The target is the acyl carrier protein AcpXL from Pseudomonadota.

Target sequence: MSTTFDKVAKIIADTSEIDIDTITPESHTIDDLGIDSLDFLDIVFAIDKEFGIKVPLEKWTQEVNDGKASTDDYFVMKNLCAKIDALVAAKTA

Starting nanobody, numbered sequentially rather than by an antibody scheme: QLQLVESGGGLVQAGGSMRLSCAASRNSLDVYVGWHRQAPGKQRELVAKIFFFRTEYADSVKGRFTISRDNTKNTVYLQMNSLKVEDTAVYYCAAFDSSERQLYWGQGTQVTVSS

Predicted structure:
């Protein structure tokens, strides 16, 4: 049985050649893990496929621009996973 | 599809300045825009980018180059100061189109820095 965190961590490790054992819920995907911006986009595409969702990247950037969110809300693993869980729940509602 | 057109390249003396422009055919600059360059016989490398409103630069250009954008004109800029011969390359812009979920590249503009 895989959690959202386990699935996302595997996607990250496979895409970015990062040791999966270094990924924690508190890891910042850019600042701590050093994931390149373009690899992050590829990770999002893999997340879309794995979870059957469409991550709304333009909406997320707009929320950061409007001051309604910080980049940590999307780049820190636990927050990213919570956003994914919410998107999955909204799809089935 | 998104089209990106670079302009502003040309010949410049070392120590000089130049500004590149990249015009997008529609509003698509919010998620990712970047400038990359490729010198002859080298791999394409990142120069500067804006991703989720975070700006990053290659170490080789920090303090000399500035990326900016004007979303009202769908245009991203690269201001290049204190140019060096090593900056000679074809400069490409890239942007992520959220509606097509695809990264697009311009055709490139040549920058040649002479001593």

All structures and binding outcomes described here come from computation, not experiment.

## Step 1: Position 56

Binder Glu56, a CDR2 residue with no stable target contact, is changed to Pro. The replacement is predicted to weaken binding, so the starting design remains the template. Proline makes no lasting contact either; contacts do not explain the loss, which may reflect backbone strain.

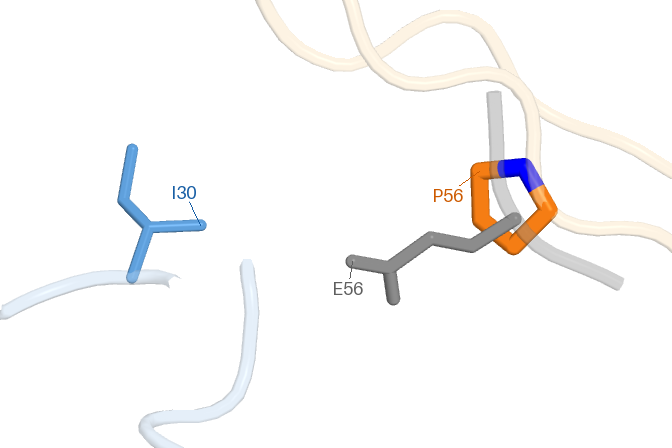
Glu56 to Pro beside target Ile30, with the old side chain gray, the new one orange and the target blue. Throughout, dashed lines are the polar contacts of just the one model drawn; some don't hold up in repeat predictions, and the text doesn't count them.

## Step 2: Positions 96 and 98

In CDR3, Phe96 to Arg is paired with Ser98 to Lys. Phe96 rests on target Leu41, Phe45 and Leu57, and Ser98 on target Glu58. The pair is predicted to be highly deleterious. No reliable pose emerges, but a charge may suit this nonpolar patch poorly.

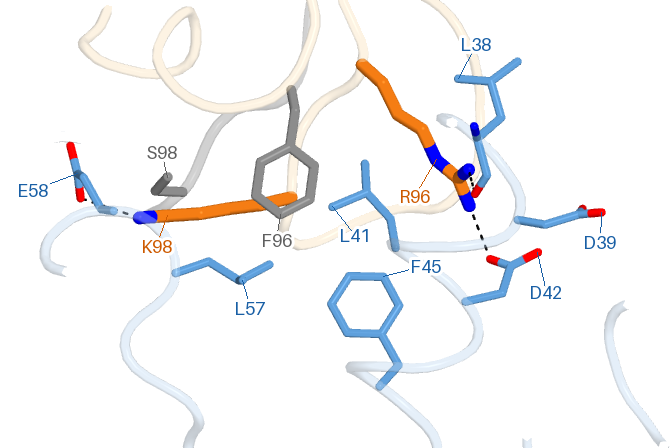
Phe96 to Arg and Ser98 to Lys, with target Leu41, Phe45, Leu57 and Glu58.

## Step 3: Positions 51 and 52

Phe51 to Asn and Phe52 to Leu alter CDR2. Phe51 contacts target Ser37, Phe40, Leu41 and Phe75; Phe52 contacts target Leu57, Trp60, Thr61 and Phe75. Binding is predicted to weaken sharply. The binder cannot be placed confidently, perhaps because smaller side chains leave this hydrophobic surface unfilled.

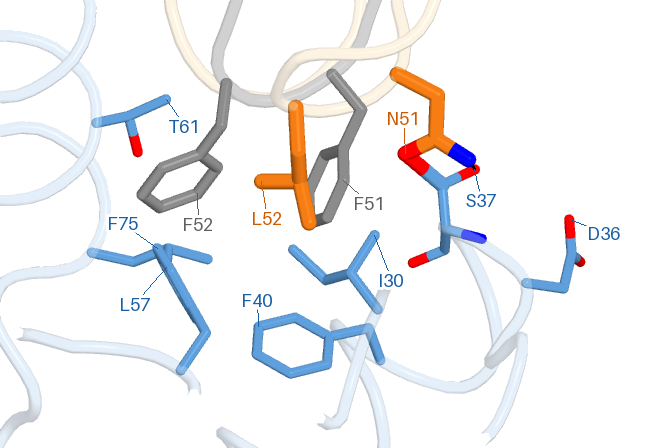
Phe51 to Asn and Phe52 to Leu, with target Ser37, Phe40, Leu57 and Phe75.

## Step 4: Positions 29, 30, 53 and 101

This step combines Leu29 to Val, Asp30 to Ser, Phe53 to Gly and Arg101 to Tyr. Leu29 has no stable contact, Asp30 lies near target Glu58, and Phe53 touches target Thr61 and Asn65. Arg101 meets target Phe45, forms a salt bridge with Asp48 and hydrogen-bonds to the Val55 backbone.

The combination is predicted to be beneficial and becomes the template. Val29 reaches target Thr61, while Ser30 and Gly53 only graze the target. Tyr101 lies against target Val44, Phe45 and Leu57 and hydrogen-bonds to Asp48. Binder Ser98 gains a backbone hydrogen bond to target Lys54, and Phe96 loses target Leu57. Better packing and less charge repulsion may both contribute.

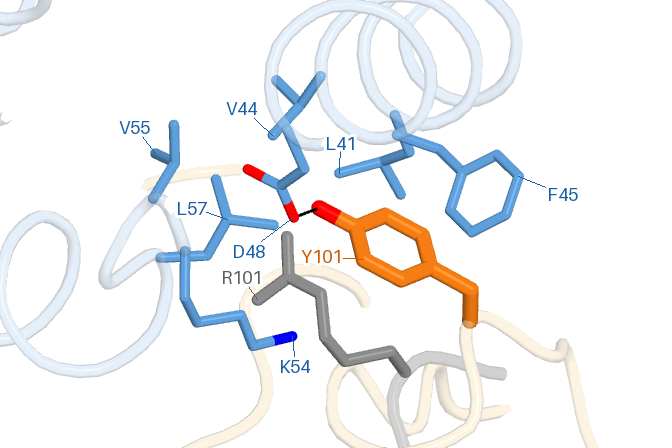
Arg101 to Tyr, with target Val44, Phe45, Asp48 and Leu57.

## Step 5: Positions 51 and 103

Phe51 to Trp enlarges the ring against target Ser37, Phe40, Leu41 and Phe75, and Leu103 to Trp enlarges a CDR3 contact with target Leu38. Together they are predicted to be severely damaging. Trp51 trades target Leu41 for Ile30, and Trp103 adds Leu41. Binder Arg54 loses target Thr71, suggesting that the bulk shifts the fit.

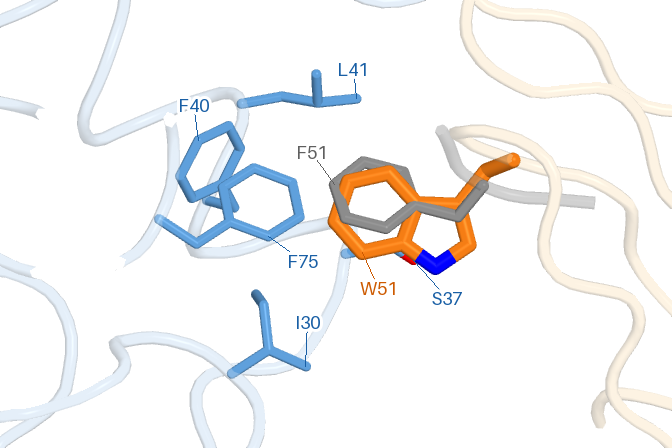
Phe51 to Trp, with target Ile30, Phe40, Leu41 and Phe75.

## Step 6: Positions 29, 30, 98 and 101

The replacements are Val29 to Ile, Ser30 to Ala, Ser98 to Ala and Tyr101 to Arg. The first two sit by target Thr61, Ser98 hydrogen-bonds to target Lys54 and Glu58, and Tyr101 engages target Val44, Phe45, Asp48 and Leu57. The set is predicted to be about neutral and is not kept. Ile29 loses contact, Ala98 touches target Glu58, and Arg101 contacts target Phe45 and pairs with Asp48. That salt bridge may offset lost packing.

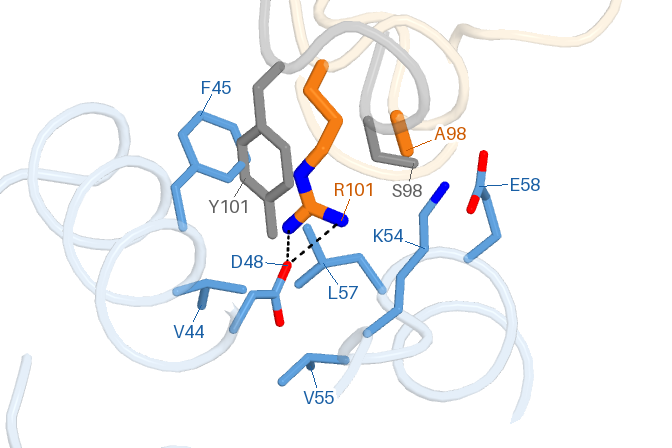
Tyr101 to Arg and Ser98 to Ala, with target Phe45, Asp48, Lys54 and Glu58.

## Step 7: Position 96

Phe96 to Met changes a residue resting on target Leu41. This is predicted to be deleterious. Methionine keeps the contact, so the difference may lie in the ring's shape and rigidity.

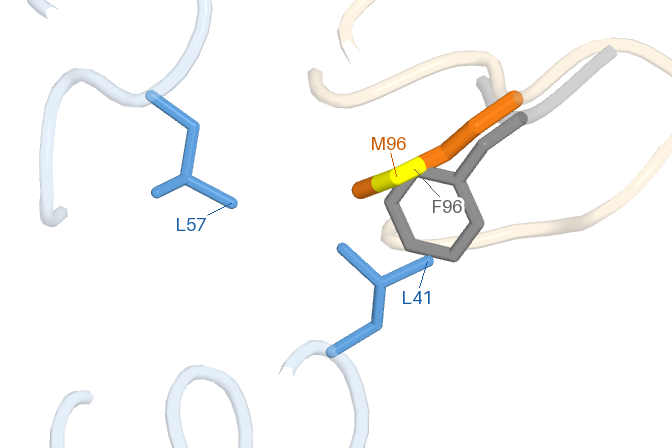
Phe96 to Met, with target Leu41 and Leu57.

## Step 8: Positions 49, 52, 96 and 98

Lys49 to Ala, Phe52 to Asn, Phe96 to Trp and Ser98 to His are made together. Lys49, in CDR2, hydrogen-bonds to target Ser37, and Phe52 covers target Leu57, Trp60, Thr61, Tyr74 and Phe75. Phe96 meets target Leu41, and Ser98 target Lys54 and Glu58.

Predicted binding weakens greatly. Ala49 loses contact and Asn52 retains only target Phe75. These losses plausibly outweigh gains such as those of His98 at target Val55 and Leu57, while Trp96 stays on Leu41.

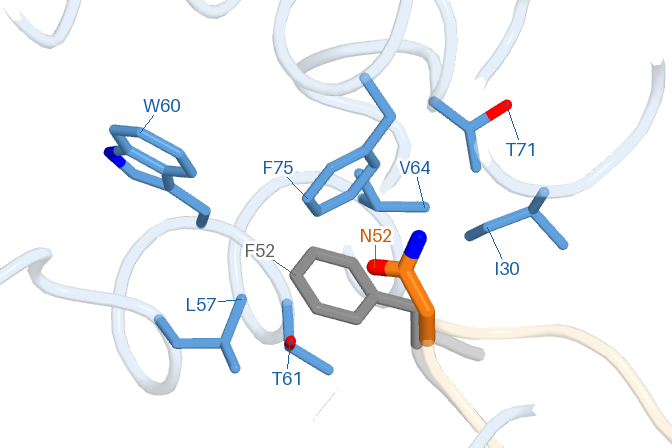
Phe52 to Asn, with target Leu57, Trp60, Thr61 and Phe75.

## Step 9: Position 31

Val31 to Pro alters a CDR1 residue lying against target Leu41 and Leu57. It is predicted to strengthen binding and enters the template. Proline keeps both contacts, and binder Val29 gains target Gln62. However, Phe52 loses target Tyr74, and binder Asp97 approaches the like-charged target Glu58. Proline may compensate by holding the loop in a favorable shape.

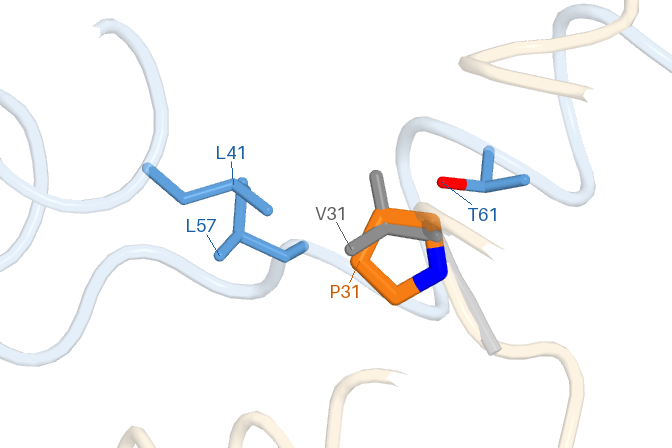
Val31 to Pro, with target Leu41, Leu57 and Thr61.

## Step 10: Positions 52 and 103

Phe52 to Tyr accompanies Leu103 to Val. Phe52 sits among target Leu57, Trp60, Thr61 and Phe75, and Leu103 on target Leu38. The result is predicted to be strongly damaging. Tyr52 and Pro31 both lose target Leu57, and Val103 scarcely reaches Leu38. The added hydroxyl, the shorter side chain or both may loosen the packing.

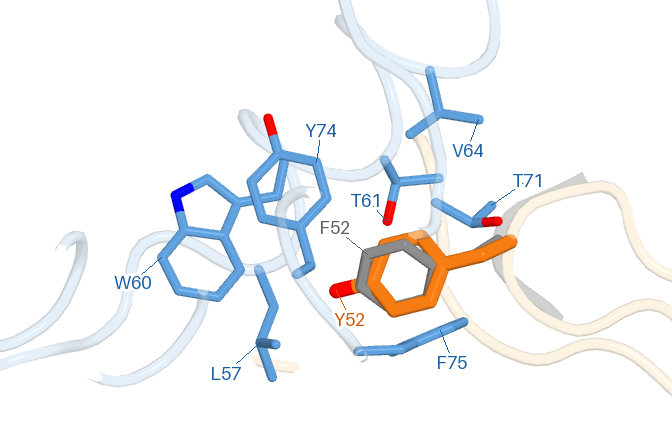
Phe52 to Tyr, with target Leu57, Trp60, Thr61 and Phe75.

## Step 11: Positions 31 and 51

Pro31 to Trp is combined with Phe51 to Tyr. Pro31 touches target Leu41 and Leu57, and Phe51 target Ser37, Phe40, Leu41 and Phe75. A large weakening of binding is predicted. Without a dependable pose, crowding around their shared neighbor Leu41 is only a possibility.

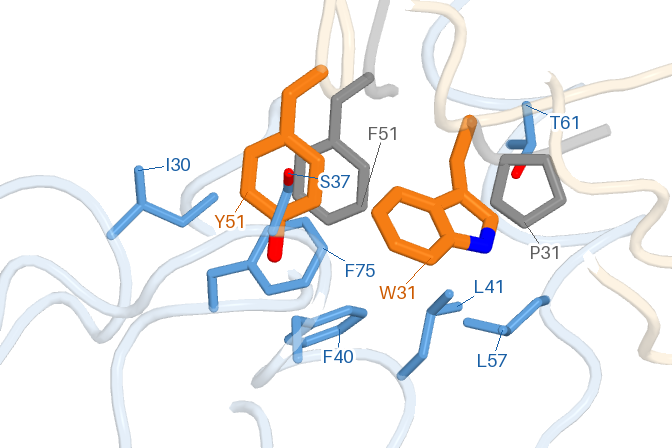
Pro31 to Trp and Phe51 to Tyr, with target Phe40, Leu41, Leu57 and Phe75.

## Step 12: Positions 98 and 100

CDR3 receives Ser98 to Ala and Glu100 to Asp. Ser98 touches target Leu57 and hydrogen-bonds to Lys54 and Glu58; Glu100 has no stable contact. Predicted to be advantageous, both replacements join the template. Ala98 keeps target Leu57 and its backbone bond to Lys54 but loses the Glu58 bond. Asp100 makes no steady contact, and Pro31 loses target Leu57. These contacts do not explain the gain.

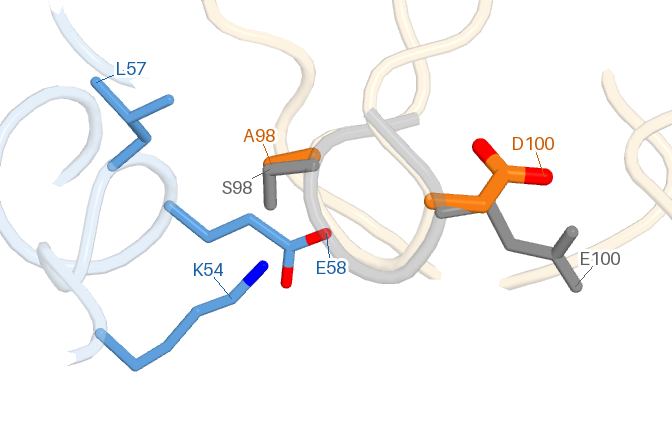
Ser98 to Ala and Glu100 to Asp, with target Lys54, Leu57 and Glu58.

## Step 13: Positions 31 and 52

Pro31 to Thr changes a contact with target Leu41, and Phe52 to Tyr the ring against target Leu57, Trp60, Thr61 and Phe75. The pair is predicted to be highly deleterious. Thr31 moves to target Thr61. Tyr52 hydrogen-bonds to Thr61 and exchanges target Leu57 and Trp60 for Ile30, Phe40 and Thr71. As in step 10, the ring may be displaced, although losing proline could also matter.

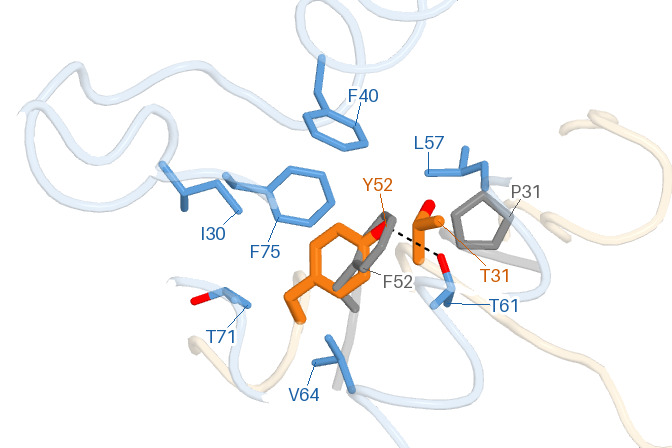
Pro31 to Thr and Phe52 to Tyr, with target Phe40, Leu57, Thr61 and Phe75.

## Step 14: Positions 31 and 54

Pro31 to His comes with Arg54 to Met in CDR2. Pro31 rests on target Leu41, while Arg54 forms a salt bridge with target Asp31 and touches Thr71. Binding is predicted to weaken substantially. His31 contacts target Leu57 and Thr61, and Met54 target Thr71 and Phe75. The Asp31 bridge disappears, as do binder Val29's contacts and the bridge from Lys49 to target Asp36. Lost charge pairing and a shifted CDR1 are plausible causes.

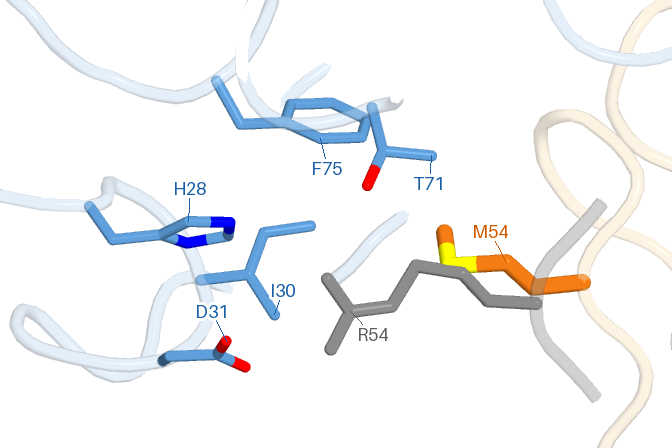
Arg54 to Met, with target Asp31, Thr71 and Phe75.

## Step 15: Position 101

Tyr101 to Phe removes the hydroxyl from a residue that contacts target Val44, Phe45 and Leu57 and hydrogen-bonds to Asp48. The replacement is predicted to be damaging. Phe101 keeps the nonpolar contacts but loses Asp48, suggesting that the hydrogen bond contributes.

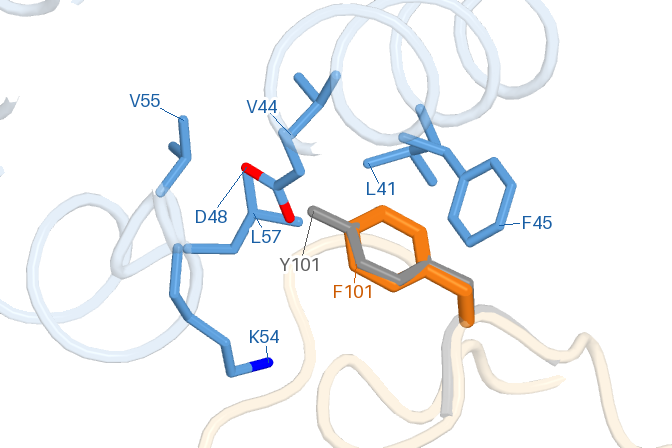
Tyr101 to Phe, with target Val44, Phe45, Asp48 and Leu57.

## Step 16: Positions 32 and 49

Tyr32 to Val in CDR1 is paired with Lys49 to Ser. Tyr32 covers target Ser37 and Leu38, and Lys49 bonds to target Asp36 and Ser37. The prediction is a much weaker interaction. Val32 exchanges target Leu38 for Leu41, which binder Pro31 and Phe51 both lose, and Ser49 only brushes target Ser37. The missing salt bridge and rearranged packing may share responsibility.

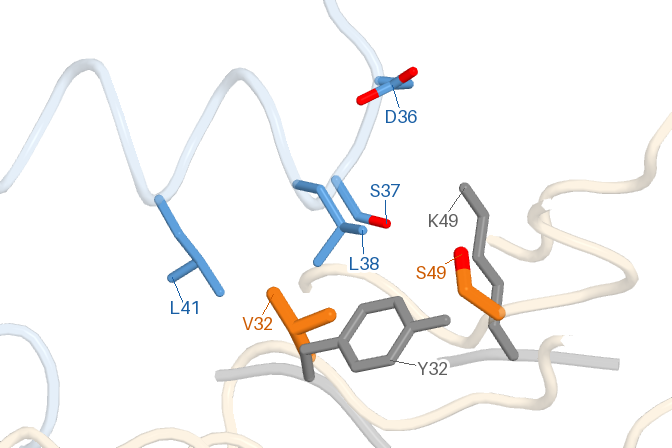
Tyr32 to Val and Lys49 to Ser, with target Asp36, Ser37, Leu38 and Leu41.

## Final design and target preferences

The best design is the template from step 12: QLQLVESGGGLVQAGGSMRLSCAASRNSVSPYVGWHRQAPGKQRELVAKIFFGRTEYADSVKGRFTISRDNTKNTVYLQMNSLKVEDTAVYYCAAFDASDYQLYWGQGTQVTVSS

It carries Val29, Ser30, Pro31, Gly53, Ala98, Asp100 and Tyr101, has a confidently modelled interface, and is predicted to bind far better than the starting nanobody.

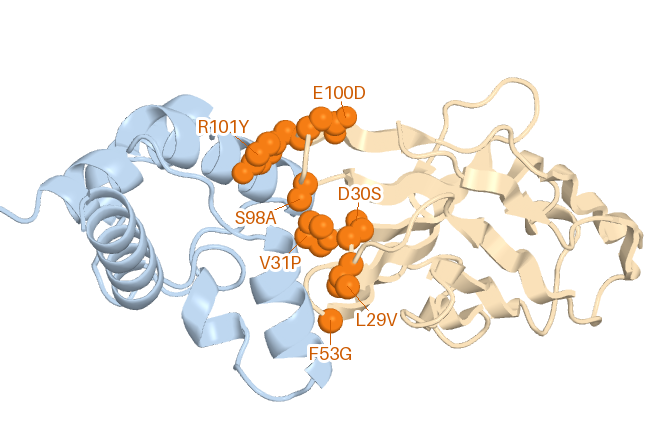
The final complex, with the target pale blue, the binder pale orange and side chains that differ from the start as orange spheres.

The predictions favor binder phenylalanines at 51, 52 and 96 against the hydrophobic surface formed by target Phe40, Leu41, Leu57, Trp60 and Phe75, with binder Tyr32 and Leu103 covering target Leu38. Around this core, they favor polar partners for the target's acidic residues: Lys49 for Asp36, Arg54 for Asp31 and the Tyr101 hydroxyl for Asp48. Proline suits binder position 31, and a small side chain appears to suit 98.

Single replacements support Pro31, Phe96 and Tyr101 and argue against proline at 56; the other preferences rest on combined changes. The predictions disfavor shrinking or enlarging the core rings, making them polar or charged, and removing the flanking salt bridges.